Tuning a minibinder against a Portibacter Smr domain-containing protein

The target is an Smr domain-containing protein from Portibacter: MSGVEDLWIGDLLRLKKSGRVGKFMGQSKDGRLRIEIEQKVVLSKFENVEVLPEVTHNQKLIDLKEEELSQKLGYKKLEPTIDLHIERLNPNLTNALPERIIDFQIKSFENFMAEVVNRGLKYVTIIHGKGTGVLKTSIQTYLKSMDEVKHFHDVNNGGATEVILN

The starting design is an 88-residue minibinder: DEEELRDLREEKEEIISRHKKPSKKKQLEFALLKAKYRESGLSGKERIELLIKALEIKEQVEKKKEYLNKIIEQIDKEIKKVEKEIKS

Predicted structure:
């Protein structure tokens, strides 16, 4: 159990004897807690109070998308671009067989798109390169099958695909 | 009197010094939710649940900062009252 140092102004405290509940207002010089109960200040020793749990449920948050929630917290946003060149994506596979490289690239793309949908992004870019066109074709075939994708088109002279989501 | 004024100023400084940040326990709880959110392999639903919990803690913290400000305002009013009495 935490001590007095874990209390913060406004924490809910219940007096053990009377059952009255109040808000922590700080500590007096003699170490007793100041507690606001019904607009009056009551003094009590820490051993004579019970710290009550906070009860905060905000049902409005349930309707928000992940990106909106993350933005409210100031967390880093999902970057709206993925670069599938293997040296950027996973340098350890640079010398792997071509079929292993493309399997990894496709899986990475699929995971990225799942996160894009979960986070509610509206515009993303997939950098896949021109090469033989096998990776590009695979990606664009997958995008055609996604109900969440409104439209996509070539950018960067065919080395990337810009995706627009619903 | 002068002793009362000094006591009020000390109370104000202690409250600000000690309580301008959430408790260590609350800070740790918030940090743990962020760390869990950054783990790989979470479903979209699991990620959203962690964000909601973190935001509910953020709301708790904001409400307590508002309460802290009210307490500081009350102390400031008492300080002005005592200063006026001393000045006569």
């Amino acid at each position: 159990m935490s001590g007095v140092e874990d209390l913060w102004i406004g924490d809910l405290l219940r007096l053990k004897k009377s059952g009255r509940v109040g808000k922590f207002m700080g500590q007096s010089k003699d170490g007793r807690l100041r507690i606001e109960i019904e607009q009056k200040v009551v003094l009590s020793k820490f051993e004579n109070v019970e710290v009550l749990p906070e009860v905060t449920h905000n049902q409005k948050l349930i309707d928000l998308k992940e990106e909106e929630l993350s933005q409210k917290l100031g967390y880093k946003k999902l970057e709206p671009t993925i670069d599938l060149h293997i040296e950027r994506l996973n340098p350890n596979l640079t010398n792997a067989l071509p079929e292993r490289i493309i399997d990894f690239q496709i899986k990475s793309f699929e995971n990225f798109m799942a996160e894009v949908v979960n986070r509610g992004l509206k515009y993303v870019t997939i950098i896949h390169g021109k090469g033989t066109g096998v990776l590009k074709t695979s990606i664009q075939t997958y995008l055609k099958s996604m109900d969440e994708v409104k439209h996509f088109h070539d950018v960067n002279n065919g080395g990337a695909t810009e995706v627009i989501l619903n | 009197d002068e002793e009362e004024l000094r006591d009020l100023r000390e109370e104000k400084e202690e409250i600000i010094s000690r309580h301008k940040k959430p408790s260590k326990k609350k800070q740790l709880e918030f940090a743990l939710l962020k760390a869990k959110y950054r783990e790989s392999g979470l479903s979209g639903k699991e990620r959203i649940e962690l964000l909601i919990k973190a935001l509910e803690i953020k709301e708790q913290v904001e409400k307590k900062k508002e309460y802290l400000n009210k307490i500081i305002e009350q102390i400031d009013k008492e300080i002005k009252k005592v200063e006026k009495e001393i000045k006569s």

Two binder helices form the interface. The first pairs acidic side chains with target Lys29 and Arg34 and runs past target Trp8. The second lays hydrophobic residues against target Leu61, Leu69 and Leu73, then reaches target Ile9 and Met25. Every structure and binding outcome here is computed, not measured. Mutations are always in the binder, and each design is compared with the parent sequence, the best so far.

Problem: Binder Glu56 touches target Thr56 and hydrogen-bonds to Asn58's backbone, while binder Tyr67 covers target Ile9 and Met25 and bonds to Glu36. Do p.Glu56Asn and p.Tyr67Phe improve predicted affinity?

Solution: No, it drops sharply. The binder shifts, neither new residue holds a contact, and salt bridges to target Lys29 and Arg34 are lost. Neither mutation can be blamed alone.

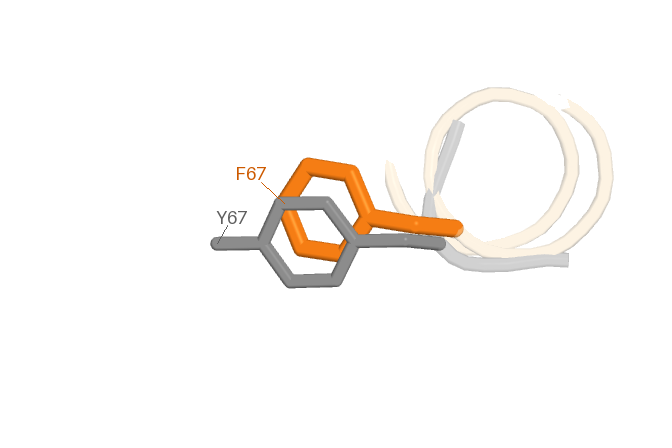
p.Tyr67Phe, with the old binder overlaid on the new pose and no target residue near enough to draw; close-ups show old side chains gray, new ones orange and target residues blue. In every panel, a dashed line is a polar contact in that particular model; the text goes by what most predictions agree on, which may be fewer bonds.

Problem: Binder Pro22 rests on target Trp8, and binder Ile48 on target Glu66 and Leu69. Is the p.Pro22Arg, p.Ile48Lys design predicted to be the better binder?

Solution: Yes, predicted better, and it becomes the parent sequence. Both keep their neighbors and add backbone hydrogen bonds, Arg22 to target Asp6 and Lys48 to target Ile62 and Leu64. Long side chains with donor tips probably suit these exposed carbonyls.

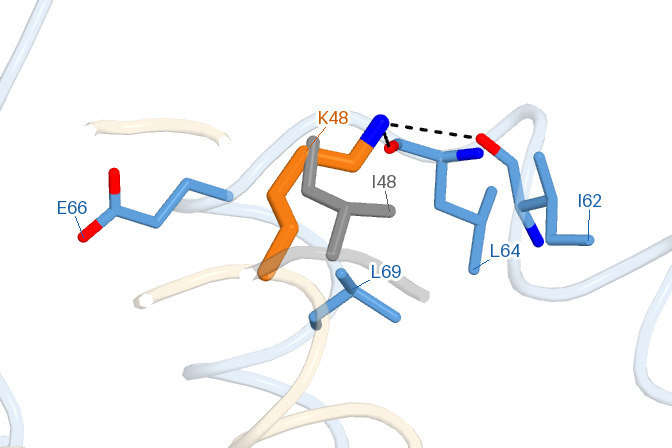
p.Ile48Lys beside target Ile62, Leu64, Glu66 and Leu69.

Problem: Binder Lys48 holds those backbone bonds, Leu51 nestles against target Leu69 and Leu73, and Tyr67 bonds to target Glu36. Would p.Lys48Arg, p.Leu51Phe and p.Tyr67Phe weaken predicted binding?

Solution: Yes, greatly. Arg48 and Phe51 make no lasting contact, while Phe67 stays against the target without its hydrogen bond. The bulkier residues may fit poorly along the target's helix.

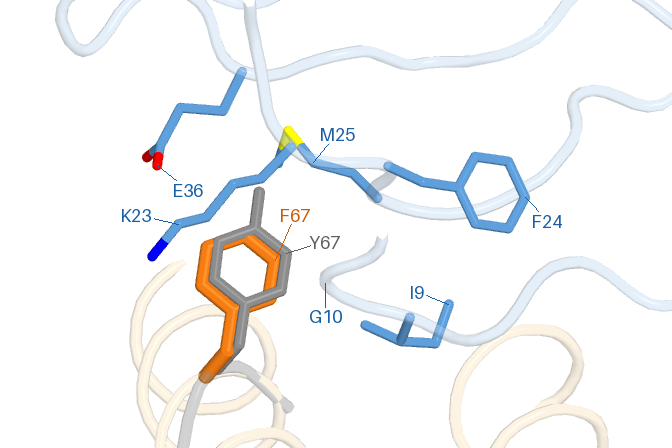
p.Tyr67Phe near target Ile9, Met25 and Glu36, with the old binder overlaid on the new pose.

Problem: Binder Glu10 pairs with target Lys29, and Tyr67 spans target Ile9, Gly10, Lys23 and Glu36. Determine whether p.Glu10Asp with p.Tyr67Ile retains, exceeds or falls short of the parent's predicted binding.

Solution: It falls short. Asp10 keeps the salt bridge, but Ile67 reaches only target Gly10, suggesting that this surface favors a broad ring.

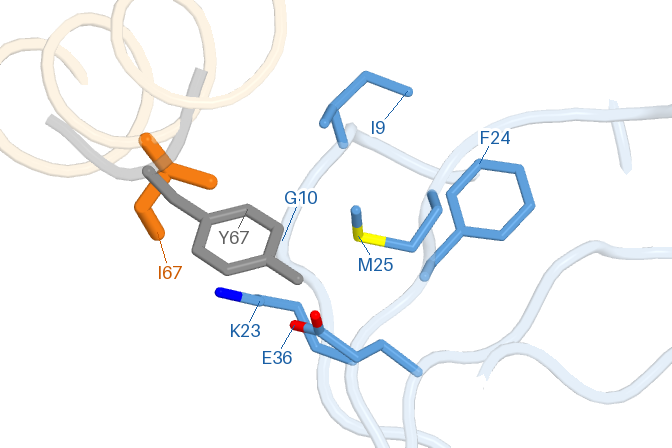
p.Tyr67Ile near target Ile9, Gly10, Lys23 and Glu36.

Problem: Binder Glu14 and Arg22 bond to the backbone of target Gln27 and Asp6, respectively, while binder Arg38 grazes the target around Leu78. Is the p.Glu14Gln, p.Arg22Trp, p.Arg38Gln design predicted to bind worse?

Solution: Yes, far worse. The binder moves, both glutamines lack steady contacts, and Trp22 touches only target Trp8. Losing the backbone bonds may contribute.

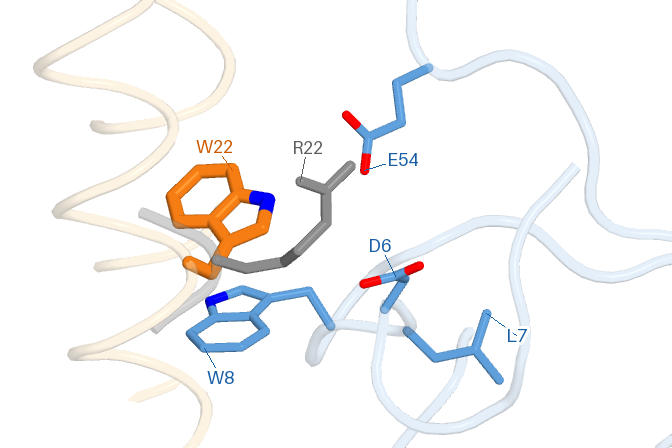
p.Arg22Trp near target Asp6 and Trp8.

Problem: Binder Glu10 pairs with target Lys29, while Leu51 and Leu55 cover the target's leucine patch. Can you tell me whether p.Glu10Thr, p.Leu51Ala and p.Leu55Phe improve predicted affinity?

Solution: No, it drops. Phe55 keeps its neighbors, but Thr10 loses the salt bridge and Ala51 reaches only target Leu69. Lost charge pairing and thinner packing are both plausible causes.

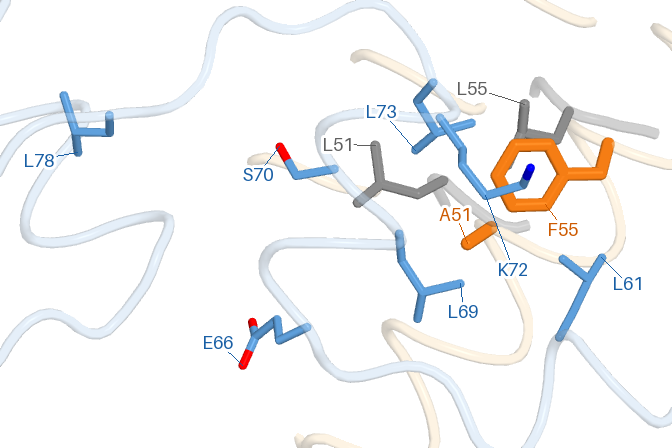
p.Leu51Ala and p.Leu55Phe near target Leu61, Leu69 and Leu73.

Problem: Binder Lys26 touches target Trp8, Lys48 bonds to target Ile62 and Leu64, and Tyr67 to target Glu36. Are p.Lys26Phe, p.Lys48Arg and p.Tyr67Val predicted to make a better binder?

Solution: No, a much worse one. Phe26 and Arg48 preserve the old contacts, but Val67 only brushes target Ile9 and Gly10. The missing ring is a likely contributor.

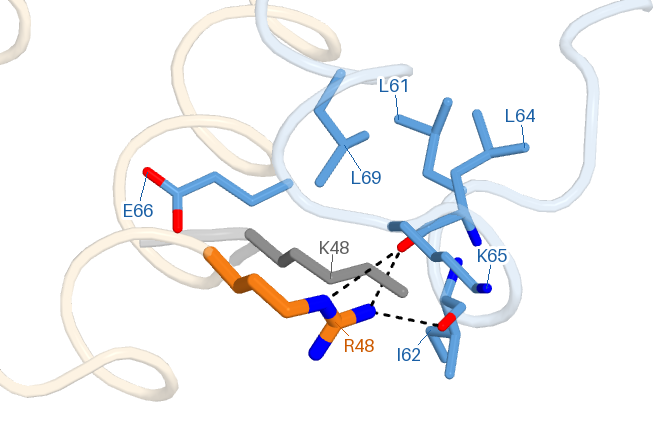
p.Lys48Arg beside target Ile62, Leu64, Glu66 and Leu69.

Problem: Binder Arg18 lies over target Ile9 and Phe24, bonding to Gln27 and Val4's backbone, while binder Lys48 holds its backbone bonds. Would the p.Arg18Gly, p.Lys48Arg design be expected to bind less well?

Solution: Yes, far less well. Arg48 keeps the bonds, but Gly18 contacts nothing, and glycine can also loosen a helix. That makes position 18 the likelier cause, though Arg48 is never tested alone.

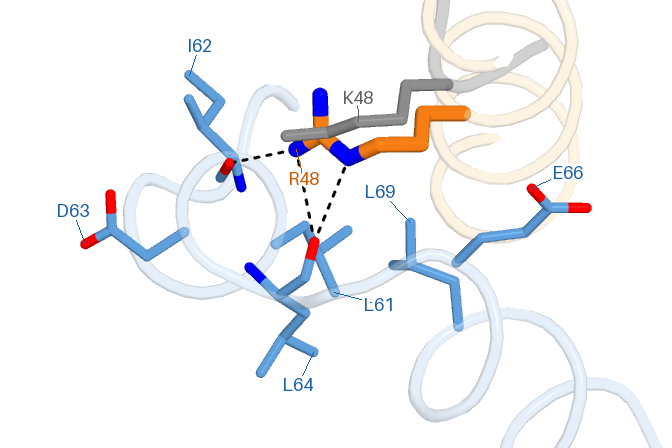
p.Lys48Arg near target Ile62, Leu64 and Leu69.

Problem: Binder Lys64 forms salt bridges with target Asp11 and Glu54, and Tyr67 bonds to target Glu36. Does p.Lys64Arg with p.Tyr67Phe retain, exceed or fall short of the parent's predicted binding?

Solution: It retains it, and the parent stays. Arg64 keeps the bridges and adds a bond to target Ile9's backbone, while Phe67 covers the same surface as tyrosine. The hydroxyl seems dispensable here, unless arginine compensates.

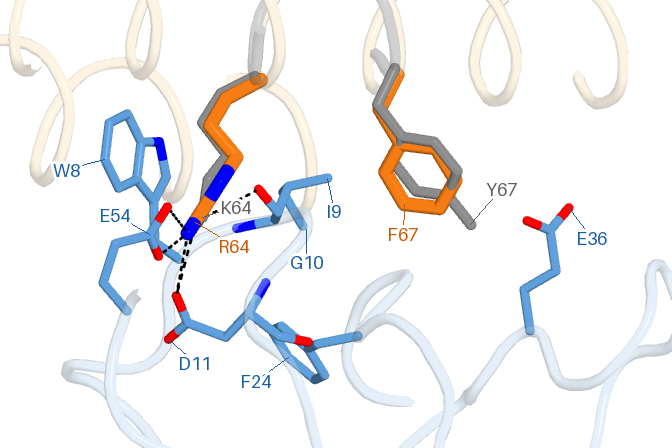
p.Lys64Arg and p.Tyr67Phe near target Ile9, Asp11, Glu36 and Glu54.

Problem: Binder Lys25 and Arg47 pair with target Asp6 and Glu66, respectively, and binder Lys48 bonds to the target's backbone. Is the p.Lys25Arg, p.Arg47Gln, p.Lys48Leu design predicted to bind worse?

Solution: Yes, worse. Arg25 keeps its salt bridge, Gln47 cannot, and Leu48 hardly reaches the target. Leucine has no side-chain donor for the backbone carbonyls, which probably matters.

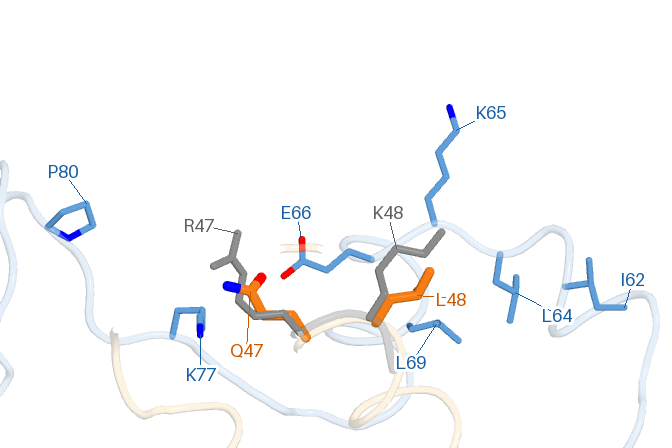
p.Arg47Gln and p.Lys48Leu near target Ile62, Leu64, Glu66 and Lys77.

Problem: Binder Glu56 bonds to target Asn58, Glu59 skims target His57, and Ile71 touches target Met25. Do p.Glu56Asn, p.Glu59Met and p.Ile71Val improve predicted affinity?

Solution: Yes, it improves, and this becomes the parent sequence. Asn56 touches target Thr56 and bonds to Asn58 and His57's backbone. Met59 settles against target His57, and Val71 still meets target Met25. Neutral side chains may fit this stretch more closely, but Asn56 also appeared in the first design, so context evidently matters.

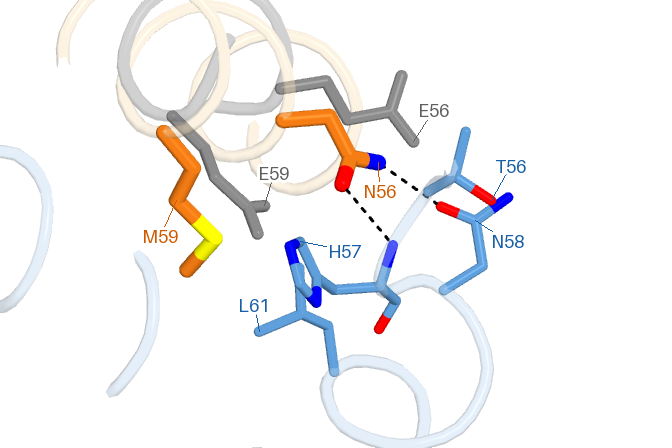
p.Glu56Asn and p.Glu59Met beside target Thr56, His57 and Asn58.

Problem: Binder Phe30 leans on target Leu73, while binder Lys63 has no regular partner. Is the p.Phe30Lys, p.Lys63Glu design predicted to be the better binder?

Solution: No, predicted comparable, so the parent stays. Lys30 makes only glancing contact, and Glu63 bonds to target His57. The changes may offset each other, or both may matter little.

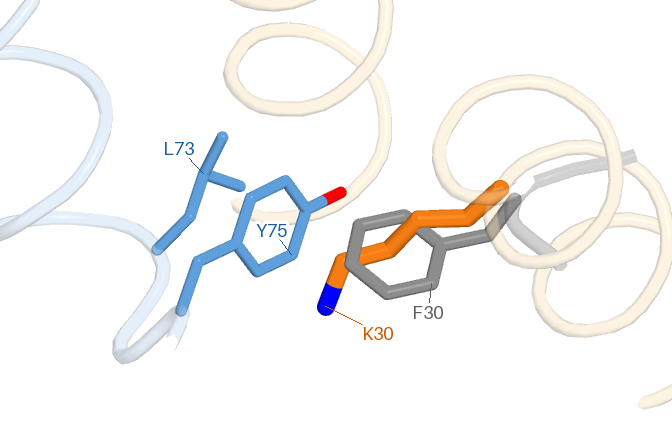
p.Phe30Lys near target Leu73 and Tyr75.

Problem: Binder Lys34 touches target Tyr75, and binder Gln60 meets target Trp8 and Glu54. Would p.Lys34Met with p.Gln60Leu weaken predicted binding?

Solution: No, it is about the same, and the parent stays. Both keep their neighbors, and Met34 also reaches target Leu73. These positions seem to need packing more than polarity.

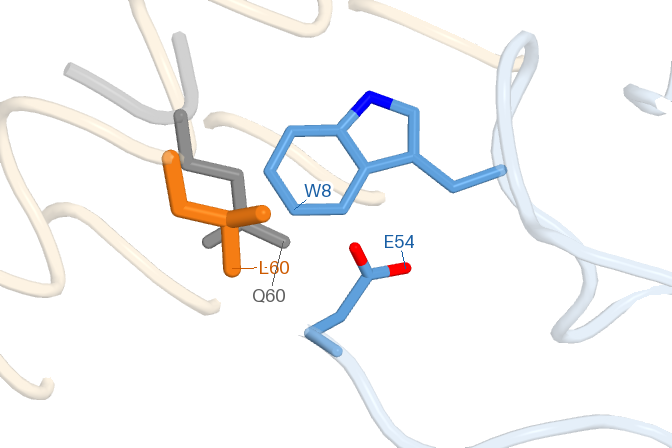
p.Gln60Leu beside target Trp8 and Glu54.

Problem: Binder Arg47 pairs with target Glu66 but sits near positively charged Arg119, and binder Leu68 touches target Ile9. Determine whether p.Arg47Asp with p.Leu68Ala retains, exceeds or falls short of the parent's predicted binding.

Solution: It retains it, and the parent stays. Ala68 still meets target Ile9, while Asp47 pairs with target Lys77 and faces a like charge in Glu66. Either charge apparently finds both attraction and repulsion here.

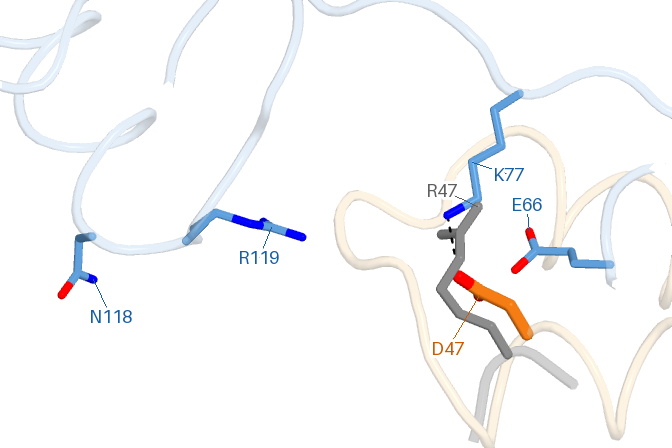
p.Arg47Asp near target Glu66, Lys77 and Arg119.

Problem: Binder Glu14 grazes target Gln27, while binder Arg18 covers target Ile9 and Phe24 and bonds to Val4, Leu7 and Gln27. Is the p.Glu14Pro, p.Arg18Tyr design predicted to bind worse?

Solution: Yes, far worse. Pro14 has no steady contact, and Tyr18 touches only target Glu5. Arginine's lost network probably hurts, and proline may distort the helix.

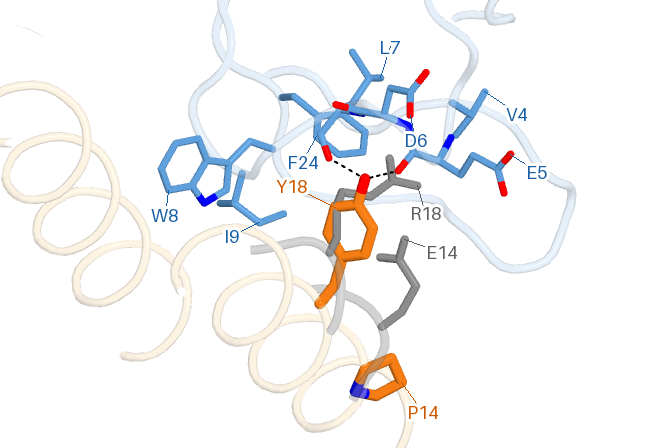
p.Glu14Pro and p.Arg18Tyr near target Val4, Glu5, Ile9 and Phe24.

The best design carries p.Pro22Arg, p.Ile48Lys, p.Glu56Asn, p.Glu59Met and p.Ile71Val. It has a confidently modelled interface and is predicted to bind far better than the start: DEEELRDLREEKEEIISRHKKRSKKKQLEFALLKAKYRESGLSGKERKELLIKALNIKMQVEKKKEYLNKVIEQIDKEIKKVEKEIKS

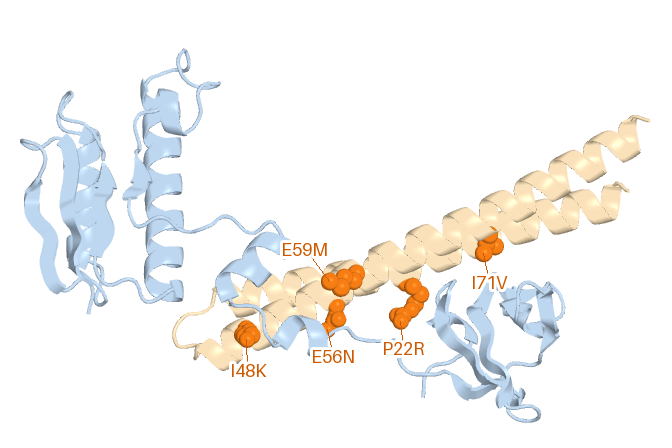
The final complex, with the target pale blue, the binder pale orange and the changed side chains as orange spheres.

The predictions favor long hydrogen-bond donors where the target exposes its backbone: binder Arg18 and Arg22 along target Val4 to Leu7, and binder Lys48 at target Ile62 and Leu64. They also favor leucines at binder positions 51 and 55 over the target's leucine patch, an aromatic ring at 67, a positive charge at 64, acidic partners for target Lys29 and Arg34, and Asn56 with Met59 beside target His57. Binder positions 30, 34, 47, 60, 63 and 68 look more forgiving.

Predicted binding falls whenever binder Arg18, Lys48 or Leu51 is replaced, or position 67 gets a small branched residue, so those changes are best avoided. Every design combines mutations, however, so each preference remains an inference.